# Substitutions in a nanobody against RutC family protein C23G10.2

The target is the RutC family protein C23G10.2, or possibly one domain of it. The site combines a helical face, adjoining loops and a few strand residues.

Target sequence: MSRQHVSSGGAWEAQVGYARAVRVGPTVHLSGTTAPGADARAQTEAIFEIAEKALAALGARLEDVVRTRMYVIDIEKDWPAIAEVHQARLGKTPPAATMVQVAKFIAPEVKVEIEMEAIIPGQSSL

Starting nanobody: QVQLQESGGGLVQPGGSLRLSCAASGTISDVGALGWYRQAPGKERELVASIVGDKVPSYAESVEGRFTISRDNVKNTLYLQMNSLKPEDTAMYYCRDWDSQSWGQGTQVTVSS

Computed backbone of the complex, before any changes:
Amino acid sequence: MSRQHVSSGGAWEAQVGYARAVRVGPTVHLSGTTAPGADARAQTEAIFEIAEKALAALGARLEDVVRTRMYVIDIEKDWPAIAEVHQARLGKTPPAATMVQVAKFIAPEVKVEIEMEAIIPGQSSL
Amino acid sequence: QVQLQESGGGLVQPGGSLRLSCAASGTISDVGALGWYRQAPGKERELVASIVGDKVPSYAESVEGRFTISRDNVKNTLYLQMNSLKPEDTAMYYCRDWDSQSWGQGTQVTVSS
Repeated sequence: MSRQHVSSGGAWEAQVGYARAVRVGPTVHLSGTTAPGADARAQTEAIFEIAEKALAALGARLEDVVRTRMYVIDIEKDWPAIAEVHQARLGKTPPAATMVQVAKFIAPEVKVEIEMEAIIPGQSSL
Repeated sequence: QVQLQESGGGLVQPGGSLRLSCAASGTISDVGALGWYRQAPGKERELVASIVGDKVPSYAESVEGRFTISRDNVKNTLYLQMNSLKPEDTAMYYCRDWDSQSWGQGTQVTVSS
């Protein structure tokens, strides 16, 4: 299967050796994504904007997302806002999902990080 | 590497307006996030406004309704229009590119009567 990736010039990509997203055949993997925002809702909204564009660069749409993992710094406070955005963007084609609290992110301002997996239906390798 | 340069700060009376600019040199992702931050004396640096591409922006509660962030992808420039300025808006203002984690050197905004 052919392999493609998208880079975003992130500070960590070259240092750690990862890409924004990777495609192998019909399968697309989005790296854990964070974004600026004053609260968890704003960060989650921005994450979905970034994710949608990264997936599109590899031929996938949000409706092709089959798996999400949501990592949250303060789940009791922020889960309702994060879930609301997740429902608004993915609820018509609901993926398998995980939401858990984590102890720490590298950047102290981050409230939520999301990774995604997508499968493009009926597609051959690019 | 992205290099960022802020301008447009200065001294202004309460209720006044300023427009900050952030010129970027190098490649900035058209899908990435850009933001304005500020740091007042003795305080932590805080997010003021952010924008992903040219989509709907996000604002800190303390500035919502008064500040407007915008982006000109052709000029590779980020803007912050600041209206109805208050003394508590006095700070060094920085622009930031989220993907590269680059910061500008900052521009001072001072609001005093």

Structures and binding effects are all computed, not measured, and may be mistaken. Numbering is sequential along each chain, not by an antibody scheme. Substituted residues are always the binder's, and the residues they touch are the target's. Each mutant is built on and compared with the best design so far, the incumbent.

1. Ala33Leu + Lys55His. Ala33 in CDR1 rests on target Pro36, while Lys55 in CDR2 grazes Glu49 and Lys53. The pair is predicted to make the binder inferior to the starting design, which stays. Leu33 adds Ile50 and His55 hydrogen-bonds to Glu49, but binder Leu47 leaves Pro36. Extra contacts need not mean a better fit.

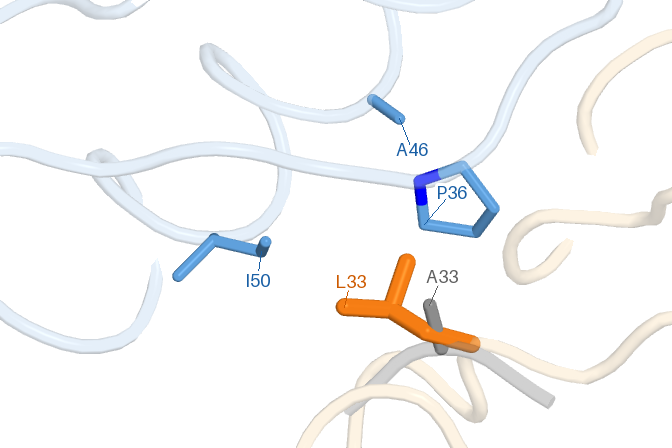
Ala33Leu near Pro36, Ala46 and Ile50, with the old side chain gray, the new one orange and target residues blue. In every panel, a dashed line is a polar contact in that particular model; the description keeps to bonds found in a majority of the models.

2. Asp99Tyr + Gln101Glu. In CDR3, Asp99 makes a salt bridge with target Arg20 and a backbone hydrogen bond with Ala11; Gln101 has no steady partner. Predicted affinity goes up, and both substitutions are kept. Tyr99 trades the bridge for packing on Ser8, Arg20 and Ile50 and a bond to the Thr34 backbone. Glu101 hydrogen-bonds to Trp12. Either could be responsible.

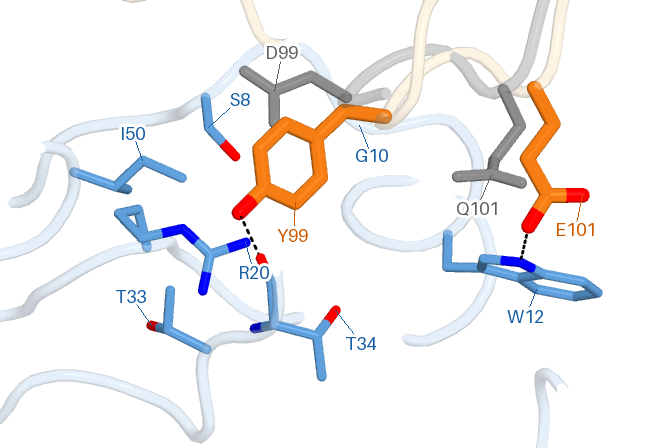
Asp99Tyr + Gln101Glu with target Ser8, Trp12, Arg20, Thr34 and Ile50.

3. Gly53Val + Val56Tyr + Ser100Thr. Gly53 has no stable contact, Val56 lies against target Glu45 and Glu49, and Ser100 brushes Ala11. With these substitutions the modelled interaction is reinforced, and all three carry forward. Val53 meets Glu49, Ile50 and Lys53, plausibly filling empty space along the helix. Tyr56 touches Glu49, and Thr100 remains peripheral.

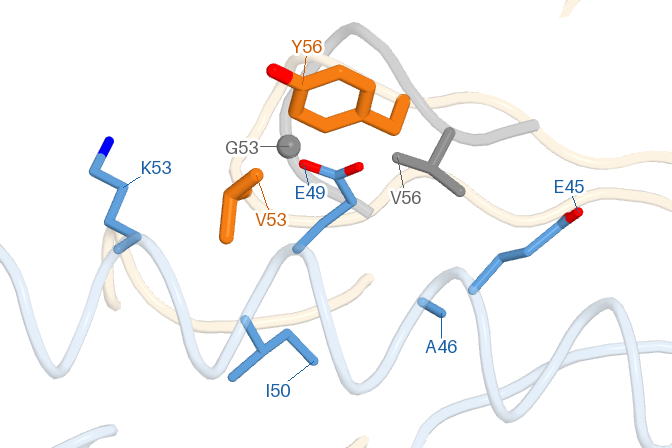
Gly53Val + Val56Tyr beside target Glu45, Glu49, Ile50 and Lys53.

4. Val31Phe + Pro57Thr + Tyr99Asp. Val31 touches target Ser8 and Lys53, Pro57 has no steady partner, and Tyr99 holds its new contacts. Swapping these in is expected to give a stronger binder, which becomes the incumbent. Phe31 spans Val6 to Ser8 and helix residues Lys53, Ala54 and Ala57, while Asp99 regains Arg20. Thr57 finds no partner, so the ring and the restored bridge are the likelier contributors.

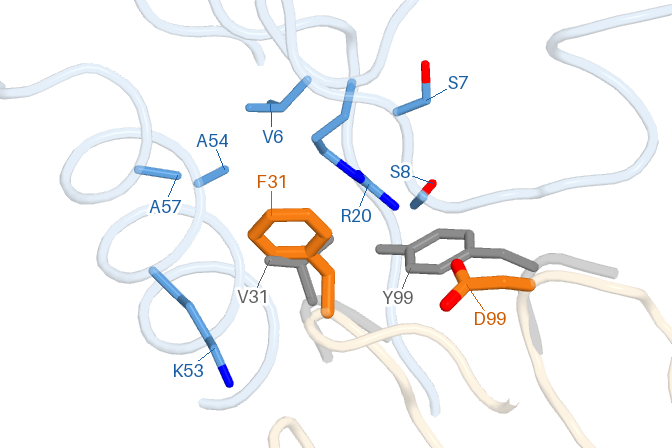
Val31Phe + Tyr99Asp with target Val6, Ser8, Arg20, Lys53 and Ala54.

5. Asp30Leu + Phe31Tyr + Ser58Ala. Asp30 bonds to target Lys53 through its backbone, Phe31 spans loop and helix, and Ser58 skims Gly37 and Ala42. The change produces weaker predicted binding and is dropped. Leu30 keeps the backbone bond, but Tyr31 loses Ser7, Ala58 drops out of contact, and binder Lys55 loses a salt bridge to Glu49. The added hydroxyl may suit a partly nonpolar patch poorly.

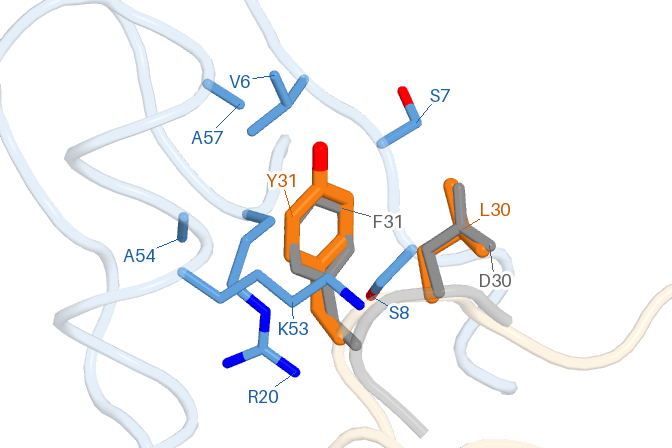
Asp30Leu + Phe31Tyr near target Val6, Ser7, Ser8 and Lys53.

6. Asp30Tyr + Gly32Ala. Asp30 offers only its backbone bond to target Lys53, and Gly32 has no lasting contact. Against the incumbent, this mutant likely wins on predicted binding, and it takes over. Tyr30 keeps that bond, lies against Val6, Ser8 and Lys53, and pairs backbones with Ser8. Binder Phe31 exchanges Ala57 for Arg20 and Ile50. Ala32 has no partner but might stiffen the loop.

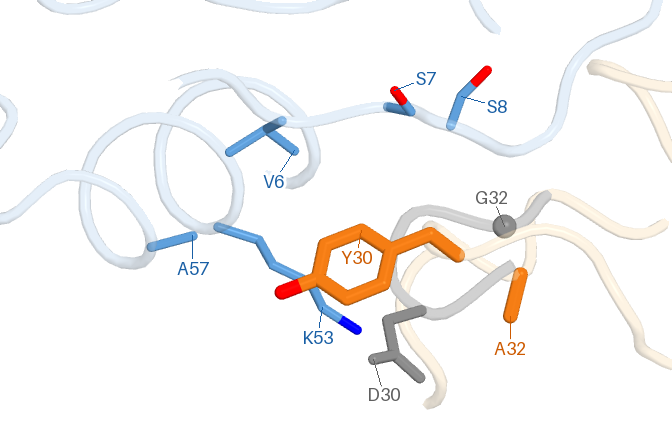
Asp30Tyr + Gly32Ala with target Val6, Ser8 and Lys53.

7. Phe31Ile + Tyr56Phe. Phe31 now touches target Ser8, Arg20, Ile50, Lys53 and Ala54; Tyr56 covers Ala42, Glu45, Ala46 and Glu49. For binding, the models rate this mutant inferior to the incumbent. Ile31 misses Ile50 and Ala54, Phe56 misses Ala42, and binder Tyr30 leaves Val6 and Ser8. Shorter reach is a plausible cause.

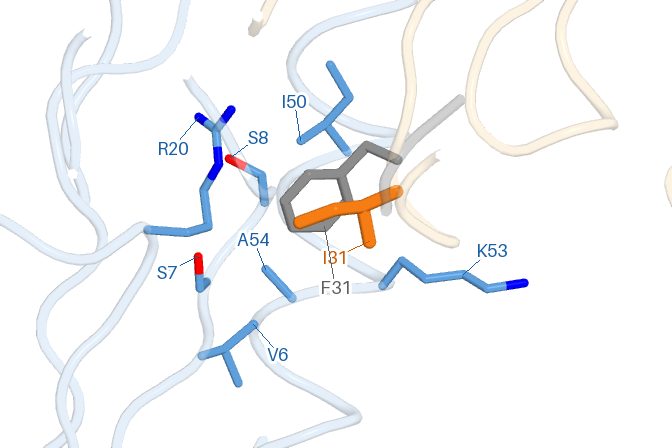
Phe31Ile among target Ser8, Arg20, Ile50, Lys53 and Ala54.

8. Phe31Tyr + Asp99Asn. Both original residues contact target Arg20, one by packing and one by charge. Predicted affinity goes down. Tyr31 loses Arg20 and Ile50, and neutral Asn99 retains only the Ala11 backbone bond. Releasing Arg20 from both sides probably matters, though binder Tyr30 also slips off Val6 and Ser8.

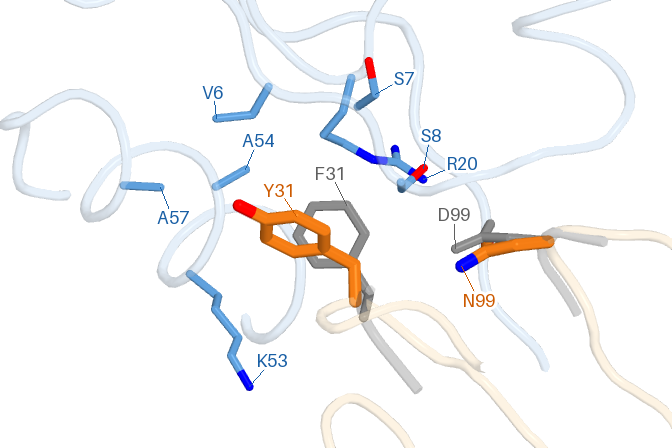
Phe31Tyr + Asp99Asn near target Ser8, Arg20, Lys53 and Ala54.

9. Val52Ile + Tyr56Ile. Val52 nestles against target Pro36, Ala46 and Ile50, with Tyr56 nearby on the helix. Owing to this pair, the computed interaction is severely undermined. Ile52 keeps the same partners and Ile56 loses only Ala42, so contacts hardly explain the size of the drop. Crowding at position 52 is one possibility.

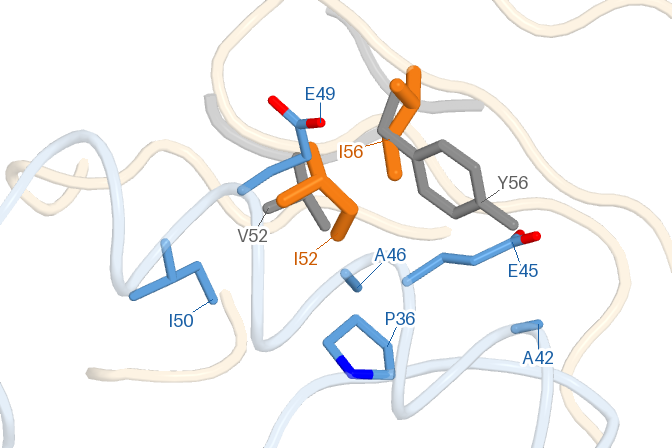
Val52Ile + Tyr56Ile with target Pro36, Ala42, Ala46 and Ile50.

10. Tyr30Leu + Val53Pro. Tyr30 links target Val6 and Ser8 to Lys53, and Val53 sits on Glu49, Ile50 and Lys53. Swapping in this pair should leave a far weaker binder, by prediction. Leu30 merely grazes Lys53. Pro53 keeps its partners, but binder Lys55 releases Glu49, perhaps because proline constrains the CDR2 backbone.

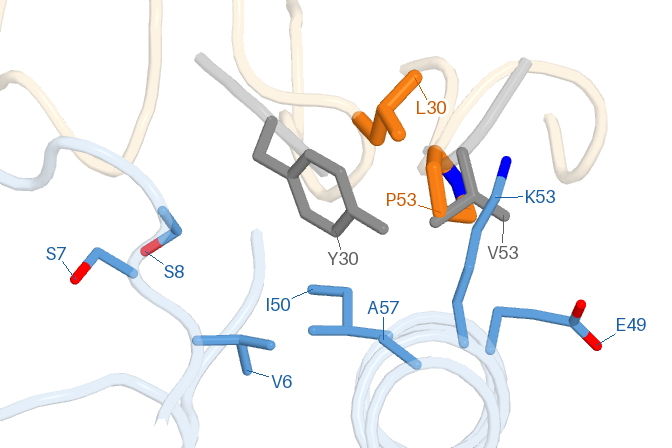
Tyr30Leu + Val53Pro near target Val6, Ser8, Glu49 and Lys53.

11. Ser29Asn + Val52Tyr. Ser29 scarcely reaches target Ser8, while Val52 sits between Pro36 and the helix. The predicted result is much weaker binding. The model cannot place this mutant reliably, so its contacts are unknown. Tyrosine may simply be too large for the space valine occupies.

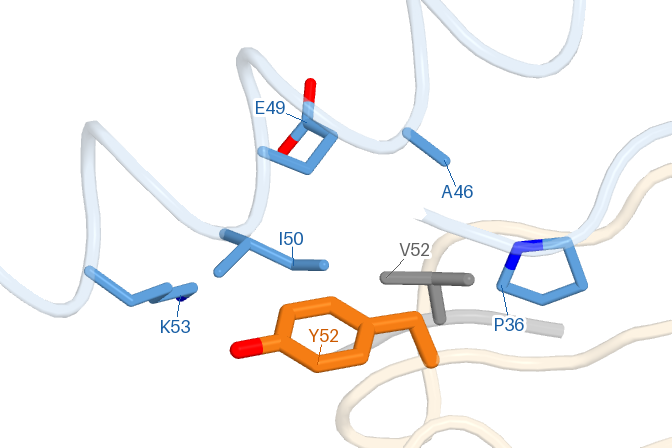
Val52Tyr with target Pro36, Ala46 and Ile50.

12. Tyr30Glu + Phe31Gln + Arg96Leu. The two rings cover target Ser8 and the helix around Lys53; Arg96 forms a salt bridge with Glu109. Against the incumbent, this mutant is predicted to lose heavily. Glu30 gains a bridge to Lys53, but Gln31 touches only that lysine and Leu96 has no partner. One new ion pair apparently cannot repay the lost packing and bridge.

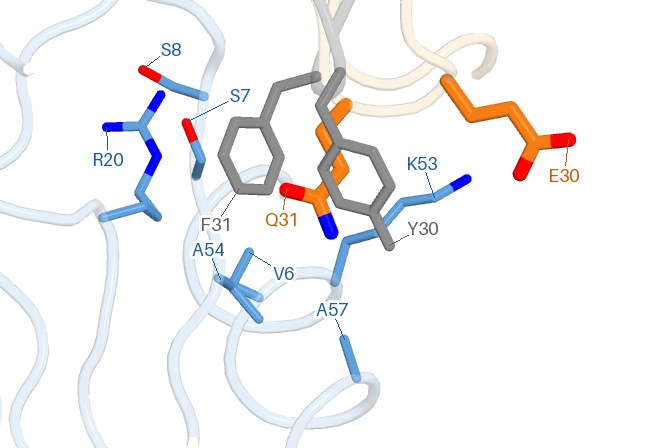
Tyr30Glu + Phe31Gln near target Val6, Ser8, Arg20 and Lys53.

13. Phe31Leu + Tyr56Val. Both rings lie on the target helix, and Phe31 also reaches Arg20. As a binder, this mutant is computed to be inferior to the incumbent. Leu31 gives up Arg20 and Ile50, and Val56 keeps only Glu49. Smaller aliphatic groups seem to cover these surfaces less well.

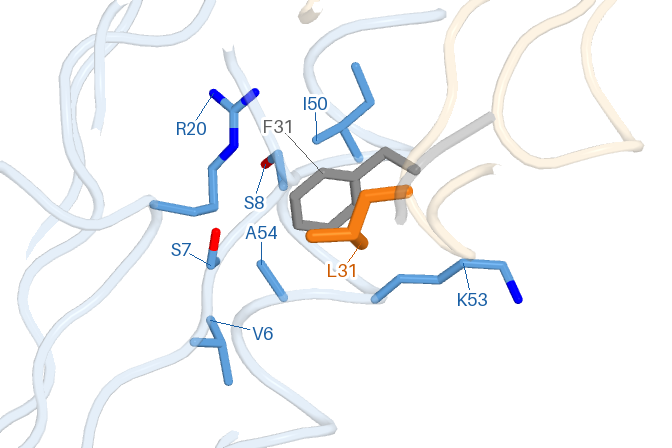
Phe31Leu among target Ser8, Arg20, Ile50 and Lys53.

14. Ser29Leu + Tyr30Met + Phe31Val. Ser29 brushes target Ser8, while the adjacent rings join that loop to the helix. Predicted affinity falls sharply. Leu29 picks up Gly9, but Met30 hardly reaches Lys53 and Val31 retains only Ser8. Hydrophobicity alone appears not to replace the rings' broad, flat shape.

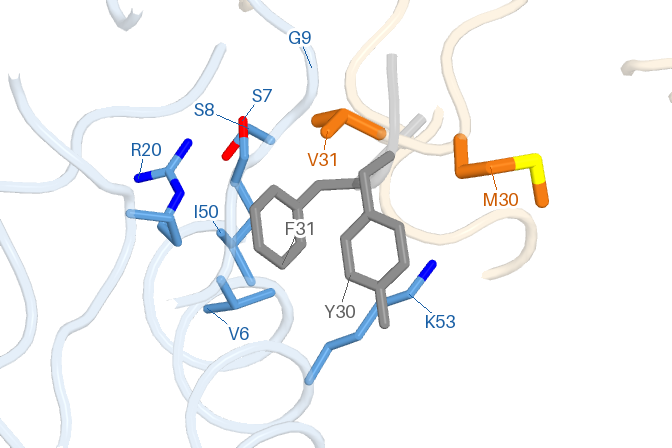
Tyr30Met + Phe31Val with target Ser8, Gly9, Ile50 and Lys53.

15. Ser50Gly + Ser58Thr + Tyr59Leu. Ser50 rests on target Pro36, Ser58 skims Gly37 and Ala42, and Tyr59 grazes Ala38. These substitutions greatly undermine the modelled interaction. Gly50 and Leu59 make no steady contact, and Thr58 stays marginal. Uncovering Pro36 may contribute, but so small a contact change leaves the large loss partly unexplained.

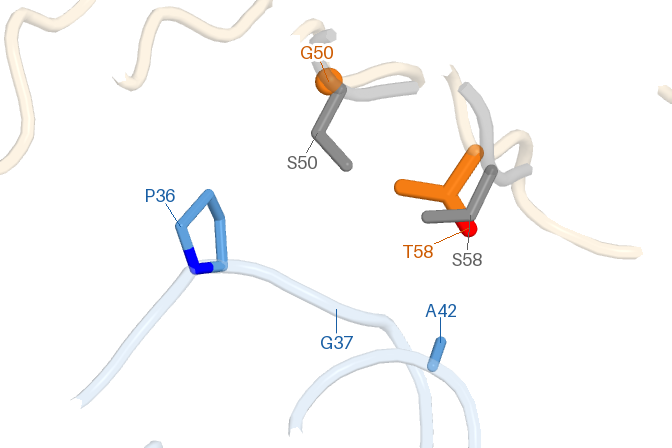
Ser50Gly + Ser58Thr beside target Pro36, Gly37 and Ala42.

16. Tyr56Arg + Tyr59Arg + Asp99Tyr. Tyr56 covers the target helix, Tyr59 just reaches Ala38, and Asp99 pairs with Arg20. Swapping these in is expected to leave a much weaker binder. Arg56 bridges to Glu45 and Glu49 but loses Ala42 and Ala46 and approaches target Arg89, which may repel it. Arg59 stays peripheral and Tyr99 loses Arg20. Since Tyr99 appeared in an earlier winner, its effect may depend on context.

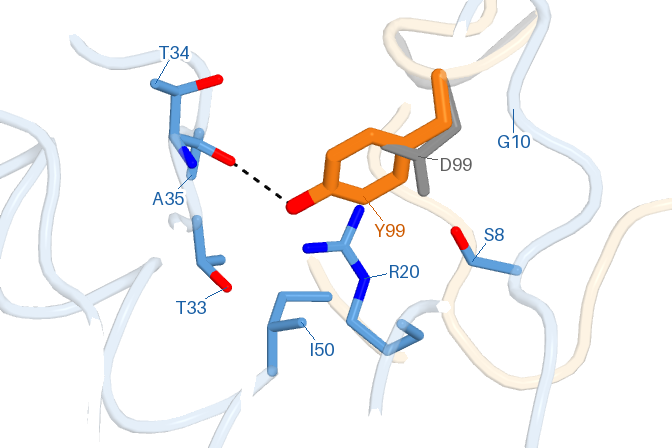
Asp99Tyr near target Ser8, Arg20, Thr34 and Ile50.

17. Ser58Met + Thr100Glu + Glu101Leu. All three original residues touch the target lightly: Ser58 at Gly37 and Ala42, Thr100 at Gly9 to Ala11, and Glu101 at Trp12. What results is far weaker predicted binding. Met58 meets Ala42, Glu100 loses contact and Leu101 still grazes Trp12. Binder Tyr30 leaves Val6 and Ser8, but it does so in milder losses too, so the cause is unclear.

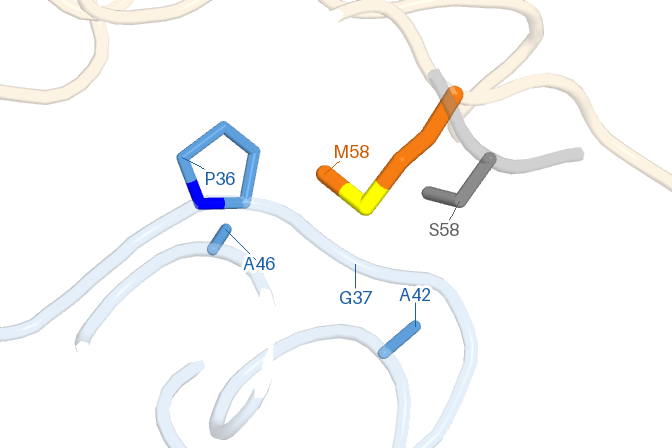
Ser58Met with target Pro36, Gly37, Ala42 and Ala46.

18. Trp98Ile + Asp99Trp. Trp98 hydrogen-bonds to target Thr34 and covers Thr34 to Pro36, Glu109 and Val110; Asp99 holds Ala11 and Arg20. Against the incumbent, this mutant likely loses badly on predicted binding. Ile98 keeps only Ala35 and Pro36, while Trp99 leans on Ser8 and Arg20 without the former polar bonds. CDR3 probably loses its anchoring.

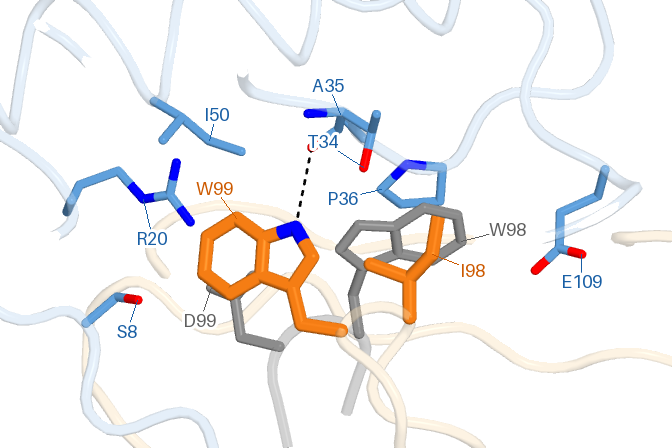
Trp98Ile + Asp99Trp among target Arg20, Thr34, Pro36 and Glu109.

The best design is mutant 6, with a confidently modelled interface and much better predicted binding than the start. It carries Asp30Tyr + Val31Phe + Gly32Ala + Gly53Val + Val56Tyr + Pro57Thr + Ser100Thr + Gln101Glu.

Final sequence: QVQLQESGGGLVQPGGSLRLSCAASGTISYFAALGWYRQAPGKERELVASIVVDKYTSYAESVEGRFTISRDNVKNTLYLQMNSLKPEDTAMYYCRDWDTESWGQGTQVTVSS

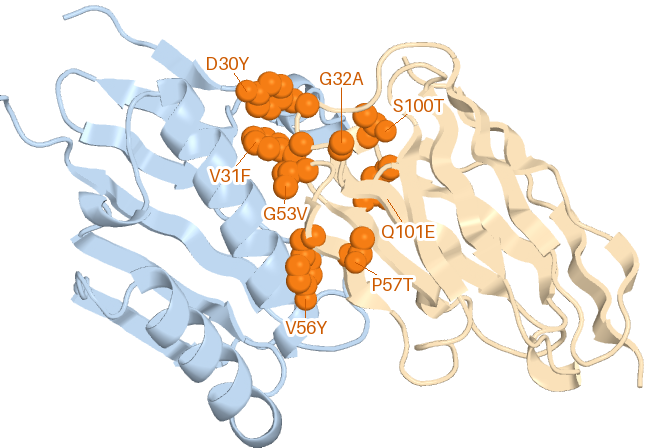
The final complex, with the target pale blue, the binder pale orange and side chains that differ from the start as orange spheres.

No substitution was tested alone, so preferences at single positions are inferences. The predictions favor aromatic rings at binder positions 30 and 31, tyrosine then phenylalanine, joining the target's Ser8 loop to its helix. Along that helix they favor compact valines at 52 and 53, tyrosine at 56, and Lys55 paired with target Glu49. Binder Ala33, Leu47 and Ser50 surround target Pro36. In CDR3, they favor Trp98 over the target's Thr34 loop, flanked by salt bridges from binder Arg96 to Glu109 and from binder Asp99 to Arg20.

The predictions argue against enlarging position 52, replacing the rings with aliphatic or polar side chains, and trading broad packing for a new ion pair. Even lightly touching positions, such as binder 58, 59, 100 and 101, should not be assumed free to change.